The target is a phage tail protein from Rodentibacter ratti.

Target sequence: MFYINLLDKKGNFELIDSELLFLYPNLDADTLIELTDEQYQTFCAKNNGNTKFINGEFVFEEITVDLTALFTQRKTALLQRIADKTDQFKAQYLQGYSQAEIDSFYRQEREARNELPEMILTEIFEGRDDLKSIEELKKKVIEKADLFAIIMGKLFAIKQNFETHIEQAKTLEDLDKIEQEIEQWQKL

Starting minibinder: SSPEDEEIIERFKRIFERLIEKYGMTREEALRSMRNIIIQLKNPELYRQQERLAEAFEERLARQ

The predicted pose of the binder on its target:
Amino acid sequence: MFYINLLDKKGNFELIDSELLFLYPNLDADTLIELTDEQYQTFCAKNNGNTKFINGEFVFEEITVDLTALFTQRKTALLQRIADKTDQFKAQYLQGYSQAEIDSFYRQEREARNELPEMILTEIFEGRDDLKSIEELKKKVIEKADLFAIIMGKLFAIKQNFETHIEQAKTLEDLDKIEQEIEQWQKL
Amino acid sequence: SSPEDEEIIERFKRIFERLIEKYGMTREEALRSMRNIIIQLKNPELYRQQERLAEAFEERLARQ
């Protein structure tokens, strides 16, 4: 035998079989609503995932979706996904560098371009045994900095193209197509 | 399984039999209904055991 336990004033409920009532010690049995066999059979035949129990009767409400809210939620998720992939590709490019080295890259580049005194680069040059001159080190630093800038610029262009396409999207189908393109996005 | 699990499984079997005998459900319909009943249990003690209980019940019925 099935009982209805009403959860709120909106007709949300749960079904509890009499064999399982002992699992609910805090329920007052006098507040439960006993279902007839016909009511239970009707529920089994017509339940739609948005069914309510109101005034002693099942109400099989139409399922509605707020399409505006869903569309906004999908756009936000896609924007986050492309940001995460961009950061992932940067991290893959920087694999093998310590955080201390990464934090110093801007200073090293400025020293190599003669914008700051040669302090970090002088100590690096003097400590390494494979460099012929400090000018060789400066050239290597500039080449790496230029390559990094090109790679980041290409990643940002791809990210910004996705952002533009997301902003231009008008339908959930548009967003589905963009999502497939984002997931197929490979590093450079 | 524990003695408590065995009692609960026997109660599930009684519900399952009633779904078939009283409501005329097919075995497949009754199994789906039982899976939903078990998964929807909101007793905190059984929440940790829900999947295990569902599997134990389904395994027993497969042997009948």
């Amino acid at each position: 035998m099935f009982y209805i336990n009403l959860l709120d004033k909106k007709g949300n409920f749960e079904l509890i079989d009499s064999e399982l009532l002992f699992l609910y010690p805090n329920l007052d049995a006098d507040t439960l609503i006993e279902l007839t066999d016909e009511q239970y059979q009707t529920f089994c035949a017509k339940n739609n995932g948005n069914t309510k129990f109101i005034n002693g009767e099942f109400v099989f409400e139409e399922i509605t979706v707020d399409l505006t809210a869903l569309f906004t939620q999908r756009k936000t998720a896609l924007l986050q996904r492309i940001a995460d992939k961009t950061d992932q590709f940067k991290a893959q490019y920087l694999q093998g560098y310590s955080q201390a080295e990464i934090d110093s890259f801007y200073r090293q580049e400025r020293e190599a371009r003669n914008e700051l005194p040669e302090m970090i680069l002088t100590e690096i040059f003097e400590g390494r045994d494979d460099l012929k001159s400090i000018e060789e080190l400066k050239k290597k630093v500039i080449e790496k900095a230029d390559l990094f800038a090109i790679i980041m610029g290409k990643l940002f262009a791809i990210k910004q193209n996705f952002e533009t396409h997301i902003e231009q999207a008008k339908t959930l189908e548009d967003l589905d197509k963009i999502e497939q393109e984002i997931e197929q996005w490979q590093k450079l | 399984s524990s003695p408590e699990d065995e009692e609960i499984i026997e109660r599930f079997k009684r519900i399952f039999e009633r779904l078939i005998e009283k409501y005329g459900m097919t075995r497949e319909e009754a199994l789906r209904s039982m899976r939903n009943i078990i998964i929807q249990l909101k007793n905190p003690e059984l929440y940790r055991q829900q999947e295990r209980l569902a599997e134990a019940f389904e395994e027993r019925l497969a042997r009948q």

All the structures and binding effects here are computed, not measured, and may be mistaken.

We begin with R11K+Y23S, in the binder's first helix. The starting design has no reliably modelled position on the target, so neither Arg11 nor Tyr23 has contacts we can assign. The variant is expected to be a weaker binder, and we keep the start. It also lacks a settled position, so contacts cannot explain the difference.

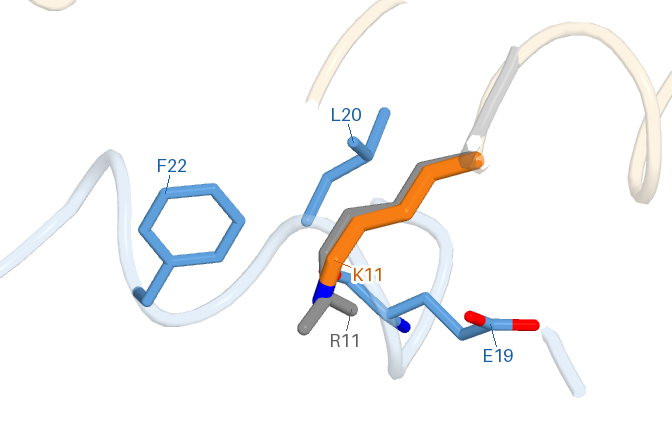
R11K near target Glu19, Leu20 and Phe22, with the old side chain gray, the new one orange and target residues blue. Here and below, any dashes link polar atoms that lie close in one sampled model; only those that persist from model to model count as bonds in the text.

Q40Y+N43D changes two loop residues, Gln40 and Asn43, again without known partners. We expect a much stronger binder, and this becomes the current lead. The complex is now well defined. Binder Tyr40 lies against target Phe13, Phe43, Asn47, Gly49 and Thr51, and hydrogen-bonds to Asn47, Thr51 and the backbones of Gly49 and Thr51. Binder Asp43 only grazes target Glu14. Tyrosine, offering both a ring and a hydroxyl, is the likelier contributor, though the mutations arrive together.

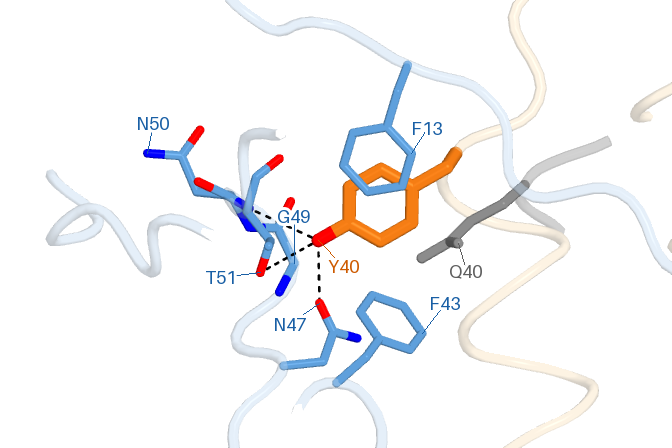
Q40Y among target Phe13, Phe43, Asn47, Gly49, Asn50 and Thr51.

Next comes N36L+L46F. Binder Asn36, in the second helix, touches target Phe43 and hydrogen-bonds to Asn47, while binder Leu46, in the third, rests on target Tyr24. A far weaker binder is expected, with no dependable placement. Leucine cannot make that side-chain hydrogen bond, and phenylalanine may crowd its neighbors. Either could matter.

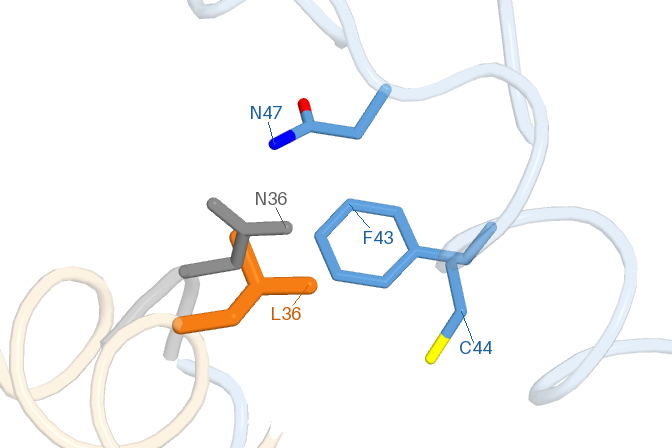
N36L beside target Phe43, Cys44 and Asn47.

I15D replaces a first-helix isoleucine that sits against target Asp17, Glu19 and Leu20. This variant is expected to bind much more weakly, and the model can no longer place it. Aspartate probably costs twice, removing hydrophobic contact and putting a negative charge beside two acidic residues.

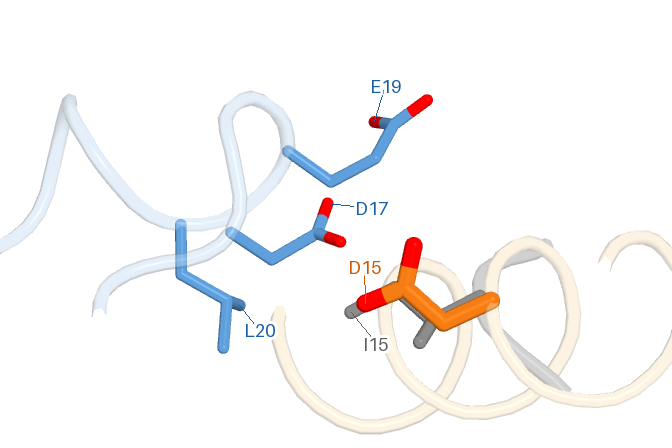
I15D with target Asp17, Glu19 and Leu20.

In the third helix, Q50Y alters a glutamine that brushes target Leu20, Leu23 and Tyr24. The expectation is a weaker binder. The new ring does settle against both leucines, so the contacts leave the loss unexplained.

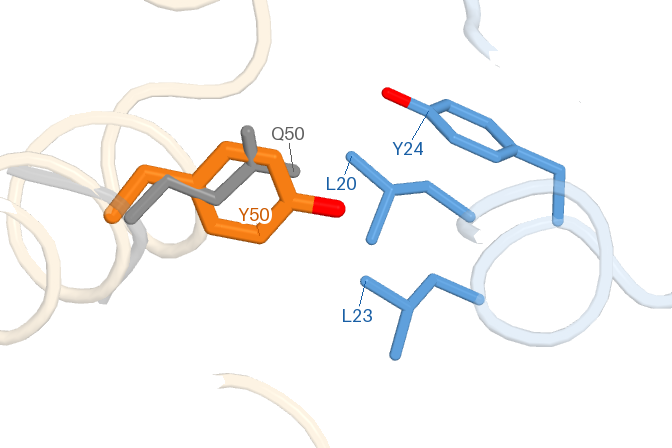
Q50Y near target Leu20, Leu23 and Tyr24.

Now consider I8M+R18H+D43L. Binder Ile8 leans on target Leu23, binder Arg18 forms a salt bridge with target Asp17, and binder Asp43 skims target Glu14. Predicted binding falls sharply, and the arrangement becomes uncertain. Histidine is shorter than arginine and mostly neutral, so a lost salt bridge is one plausible cause among the three mutations.

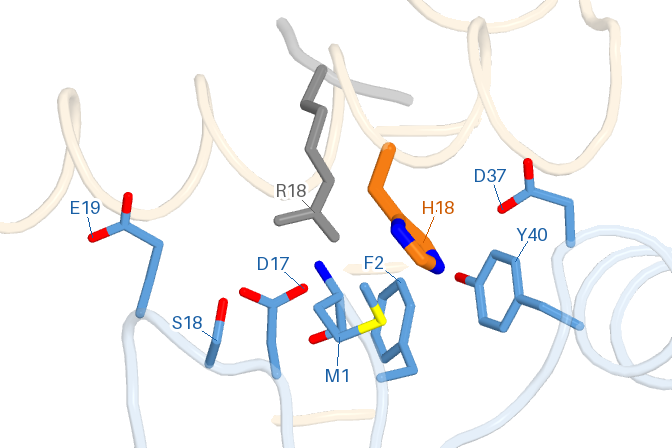
R18H with target Met1, Phe2, Asp17, Ser18, Glu19, Asp37 and Tyr40.

R18M+Q49E changes that same arginine, along with third-helix Gln49, which just reaches target Leu23. This too is expected to be a much weaker binder, without a clear docking position. Methionine is long but has no charge to offer target Asp17, and the added glutamate may be unwelcome on an acidic target.

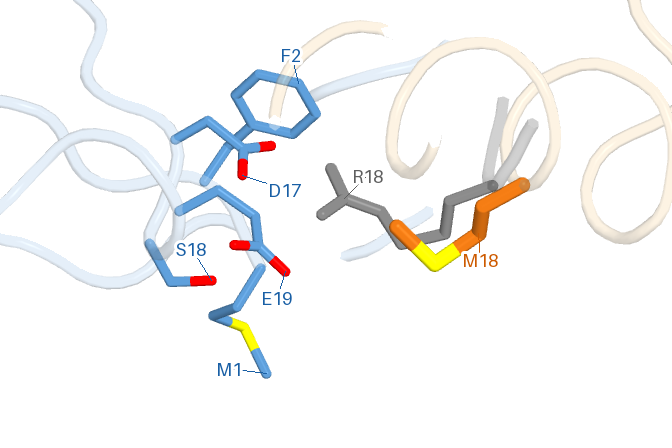
R18M near target Met1, Phe2, Asp17, Ser18 and Glu19.

R14T+R18K+K22R involves three salt bridges from the first helix: binder Arg14, Arg18 and Lys22 pair with target Glu19, Asp17 and Asp37, respectively. Expected binding is far weaker, and no stable arrangement emerges. Two positions keep their charge, which points toward the loss of Arg14, although lysine and arginine also differ in reach and hydrogen-bond geometry.

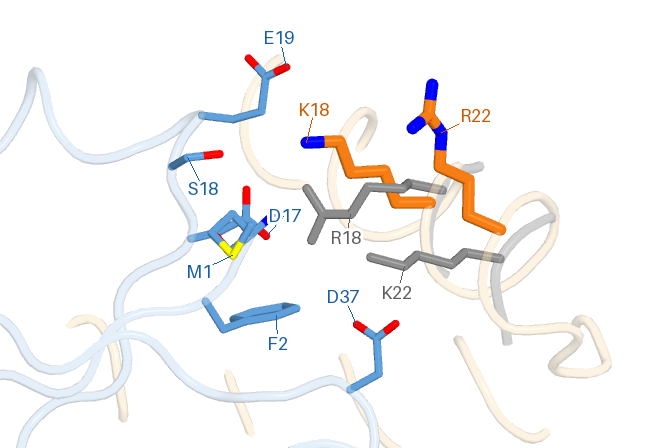
R18K and K22R with target Met1, Phe2, Asp17, Ser18, Glu19 and Asp37.

In R14H+S33L, binder Arg14 gives up its place against target Glu19, and second-helix Ser33, in light contact with target Tyr40 and Cys44, becomes leucine. The model expects a much weaker binder and cannot seat it reliably. Histidine probably makes a poor partner for the glutamate, while leucine may need more room than serine leaves.

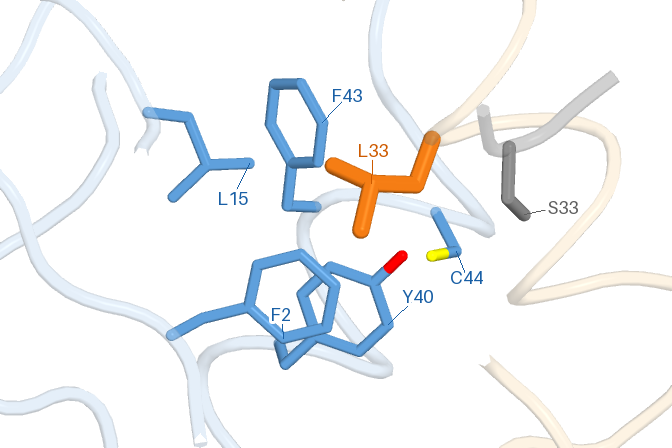
S33L among target Phe2, Leu15, Tyr40, Phe43 and Cys44.

R14N+M25F+Y40V replaces Arg14 again, together with two binder loop residues: Met25, which grazes target Tyr40 and Cys44, and Tyr40, with its network around target Phe13 and Thr51. A far weaker binder is expected, its position unresolved. Asparagine has no charge, and valine has neither ring nor hydroxyl, so two attachment points may fail together.

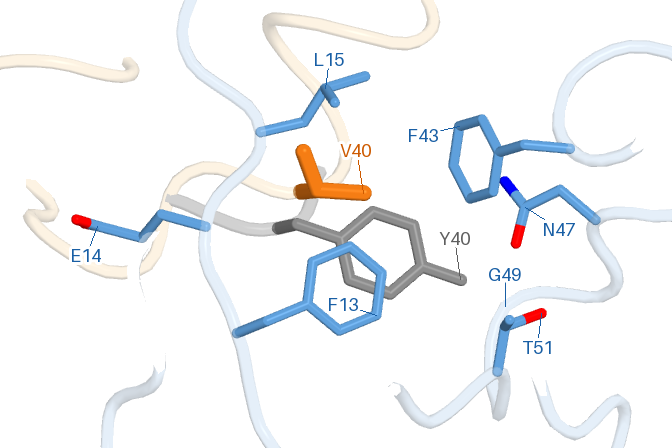
Y40V with target Phe13, Glu14, Leu15, Phe43, Asn47, Gly49 and Thr51.

I37M is a single mutation in the second helix, where isoleucine meets target Phe2 and Leu15. It is expected to give a stronger binder, and we carry it forward. Methionine touches the same two residues. Its longer, unbranched chain may simply fit this hydrophobic patch more comfortably.

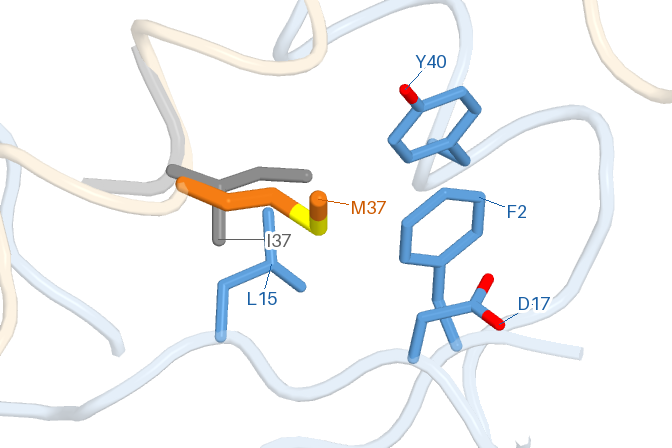
I37M beside target Phe2, Leu15, Asp17 and Tyr40.

With Y40W+K42R we return to the loop. Binder Tyr40 sits in its hydrogen-bond network, and binder Lys42 touches target Leu7 and Glu14, bonding to the latter through its backbone. The variant is expected to be a much weaker binder. Arginine keeps the lysine's contacts. Tryptophan keeps most of the packing but none of the hydrogen bonds, and binder Asn36 loses target Phe43 and Asn47. Small gains elsewhere do not compensate, so the larger ring without a hydroxyl is the likelier cause.

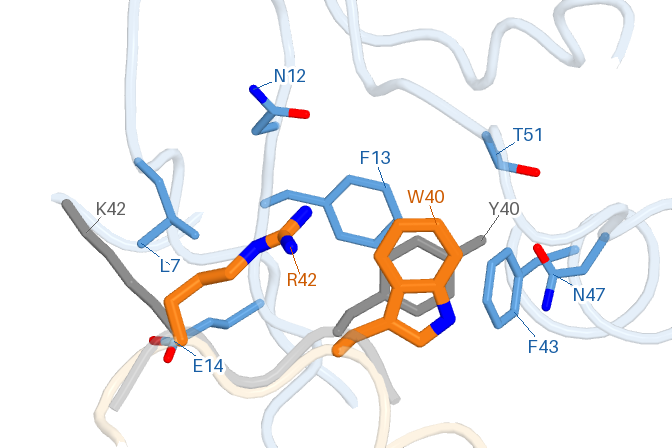
Y40W and K42R with target Leu7, Asn12, Phe13, Glu14, Phe43, Asn47 and Thr51.

E7K reverses the charge of a first-helix glutamate that lightly touches target Phe22. Expected binding is about the same, and the current lead stays. Lysine lies more fully against the ring, but that contact apparently adds little.

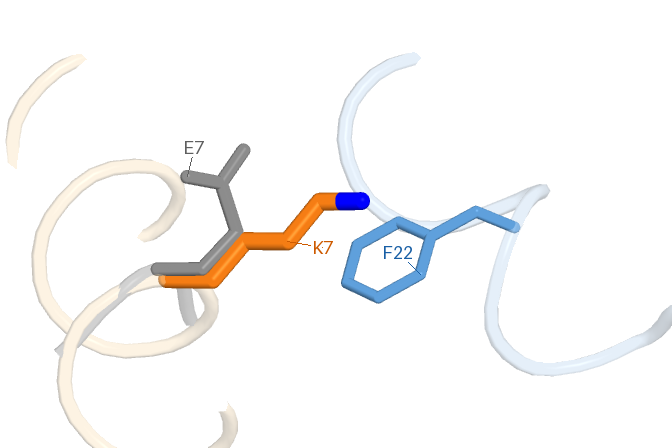
E7K next to target Phe22.

In E10R+L41T, first-helix Glu10 has no lasting target contact, and loop residue Leu41 skims target Glu14 and Tyr24. We expect a stronger binder, which becomes the current lead. Neither new side chain gains a partner, but the neighbors shift. Binder Met37 reaches target Asp17. Binder Tyr40 now touches target Glu14 and makes a backbone-to-backbone hydrogen bond with Leu15, while giving up its bond to Gly49. Threonine may help the loop settle, or arginine may suit the target's negative charge.

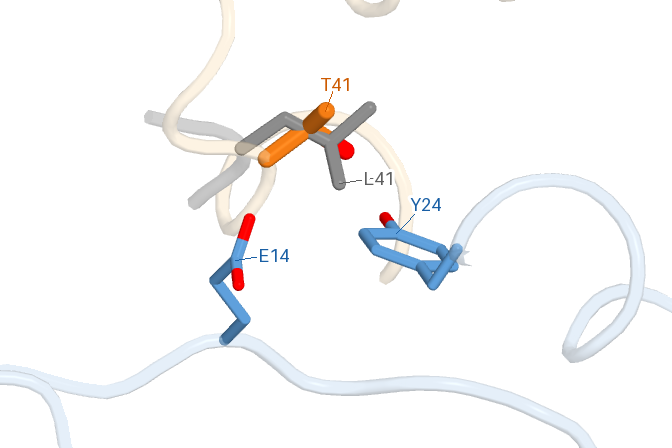
L41T near target Glu14 and Tyr24.

Y40M tests the binder's loop tyrosine alone, with its broad packing and its bonds to target Leu15, Asn47 and Thr51. The result is expected to be a weaker binder. Methionine touches only target Phe13, Leu15 and Phe43, the position's hydrogen bonds disappear, and binder Asn36 again loses its partners. As with valine and tryptophan, the likely lesson is that hydrophobic bulk cannot stand in for tyrosine's shape and hydroxyl.

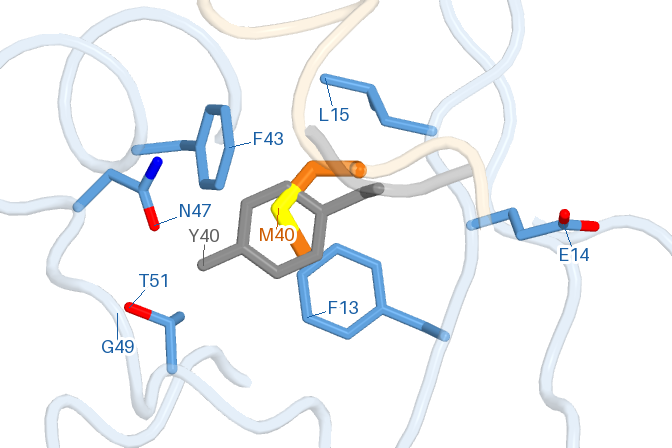
Y40M among target Phe13, Glu14, Leu15, Phe43, Asn47, Gly49 and Thr51.

K42A+R63A trims binder Lys42, which lies on target Leu7 and Glu14, and third-helix Arg63, which has no regular partner. Predicted binding is essentially unchanged, so we leave the current lead as it is. Alanine at 42 retains both contacts and the backbone hydrogen bond, suggesting that the long charged side chain is dispensable.

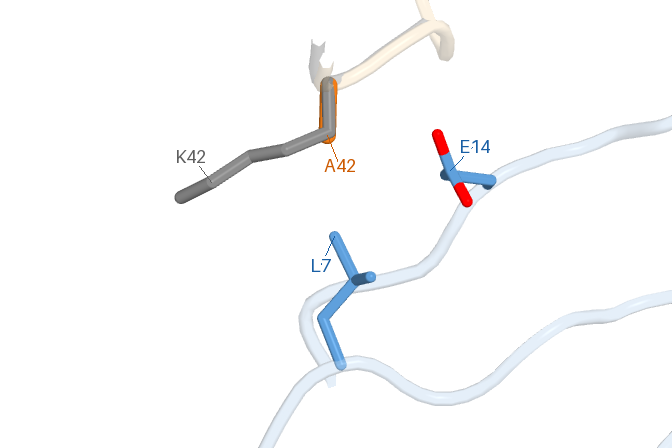
K42A with target Leu7 and Glu14.

E4L+N36D+K42A combines that same lysine mutation with changes to binder Glu4, which brushes target Leu23, and binder Asn36, which contacts target Phe43 and Asn47. This variant is expected to be a stronger binder, and we adopt it. Binder Leu4 now rests on target Phe22, and binder Ala42 preserves the lysine's contacts. Binder Asp36 keeps target Phe43 but drops the bond to Asn47, so that bond seems not to be essential. The new hydrophobic contact is a plausible source of the gain, but it is never tested alone.

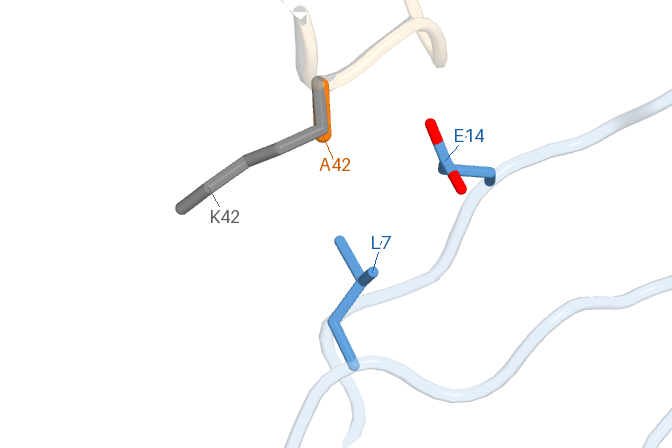
K42A beside target Leu7 and Glu14.

That variant is the best overall, expected to be a far stronger binder than the start, with a well-defined modelled interface. It carries E4L+E10R+N36D+I37M+Q40Y+L41T+K42A+N43D.

Final sequence: SSPLDEEIIRRFKRIFERLIEKYGMTREEALRSMRDMIIYTADPELYRQQERLAEAFEERLARQ

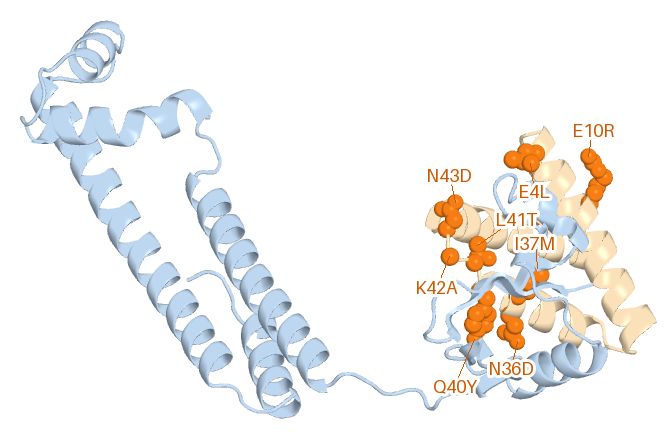
The final complex, with the target pale blue, the binder pale orange and side chains that differ from the start as orange spheres.

So what does this target want? The predictions favor tyrosine at binder position 40, its ring against target Phe13 and Phe43 and its hydrogen bonds reaching Asn47 and Thr51. The surrounding loop binds target Glu14 and Leu15 through its backbone in the model, and alanine suffices at binder position 42.

They favor positive charges along the first helix: binder Arg11 and Arg14 for target Glu19, Arg18 for target Asp17, and Lys22 for target Asp37, which binder Tyr23 also hydrogen-bonds. These residues are only ever changed in combination, so their individual worth is uncertain.

They also favor hydrophobic side chains, with binder Met37 on target Phe2 and Leu15, binder Ile15 on target Leu20, and probably binder Leu4 on target Phe22. Binder Ile8, Phe12, Leu19 and Leu46 complete that packing.

The predictions argue against an acid at binder position 15, replacing the tyrosine at 40, and disturbing the arginines at 14 and 18. And extra contact alone is no guide: tyrosine at binder position 50 packs more closely yet is expected to weaken binding.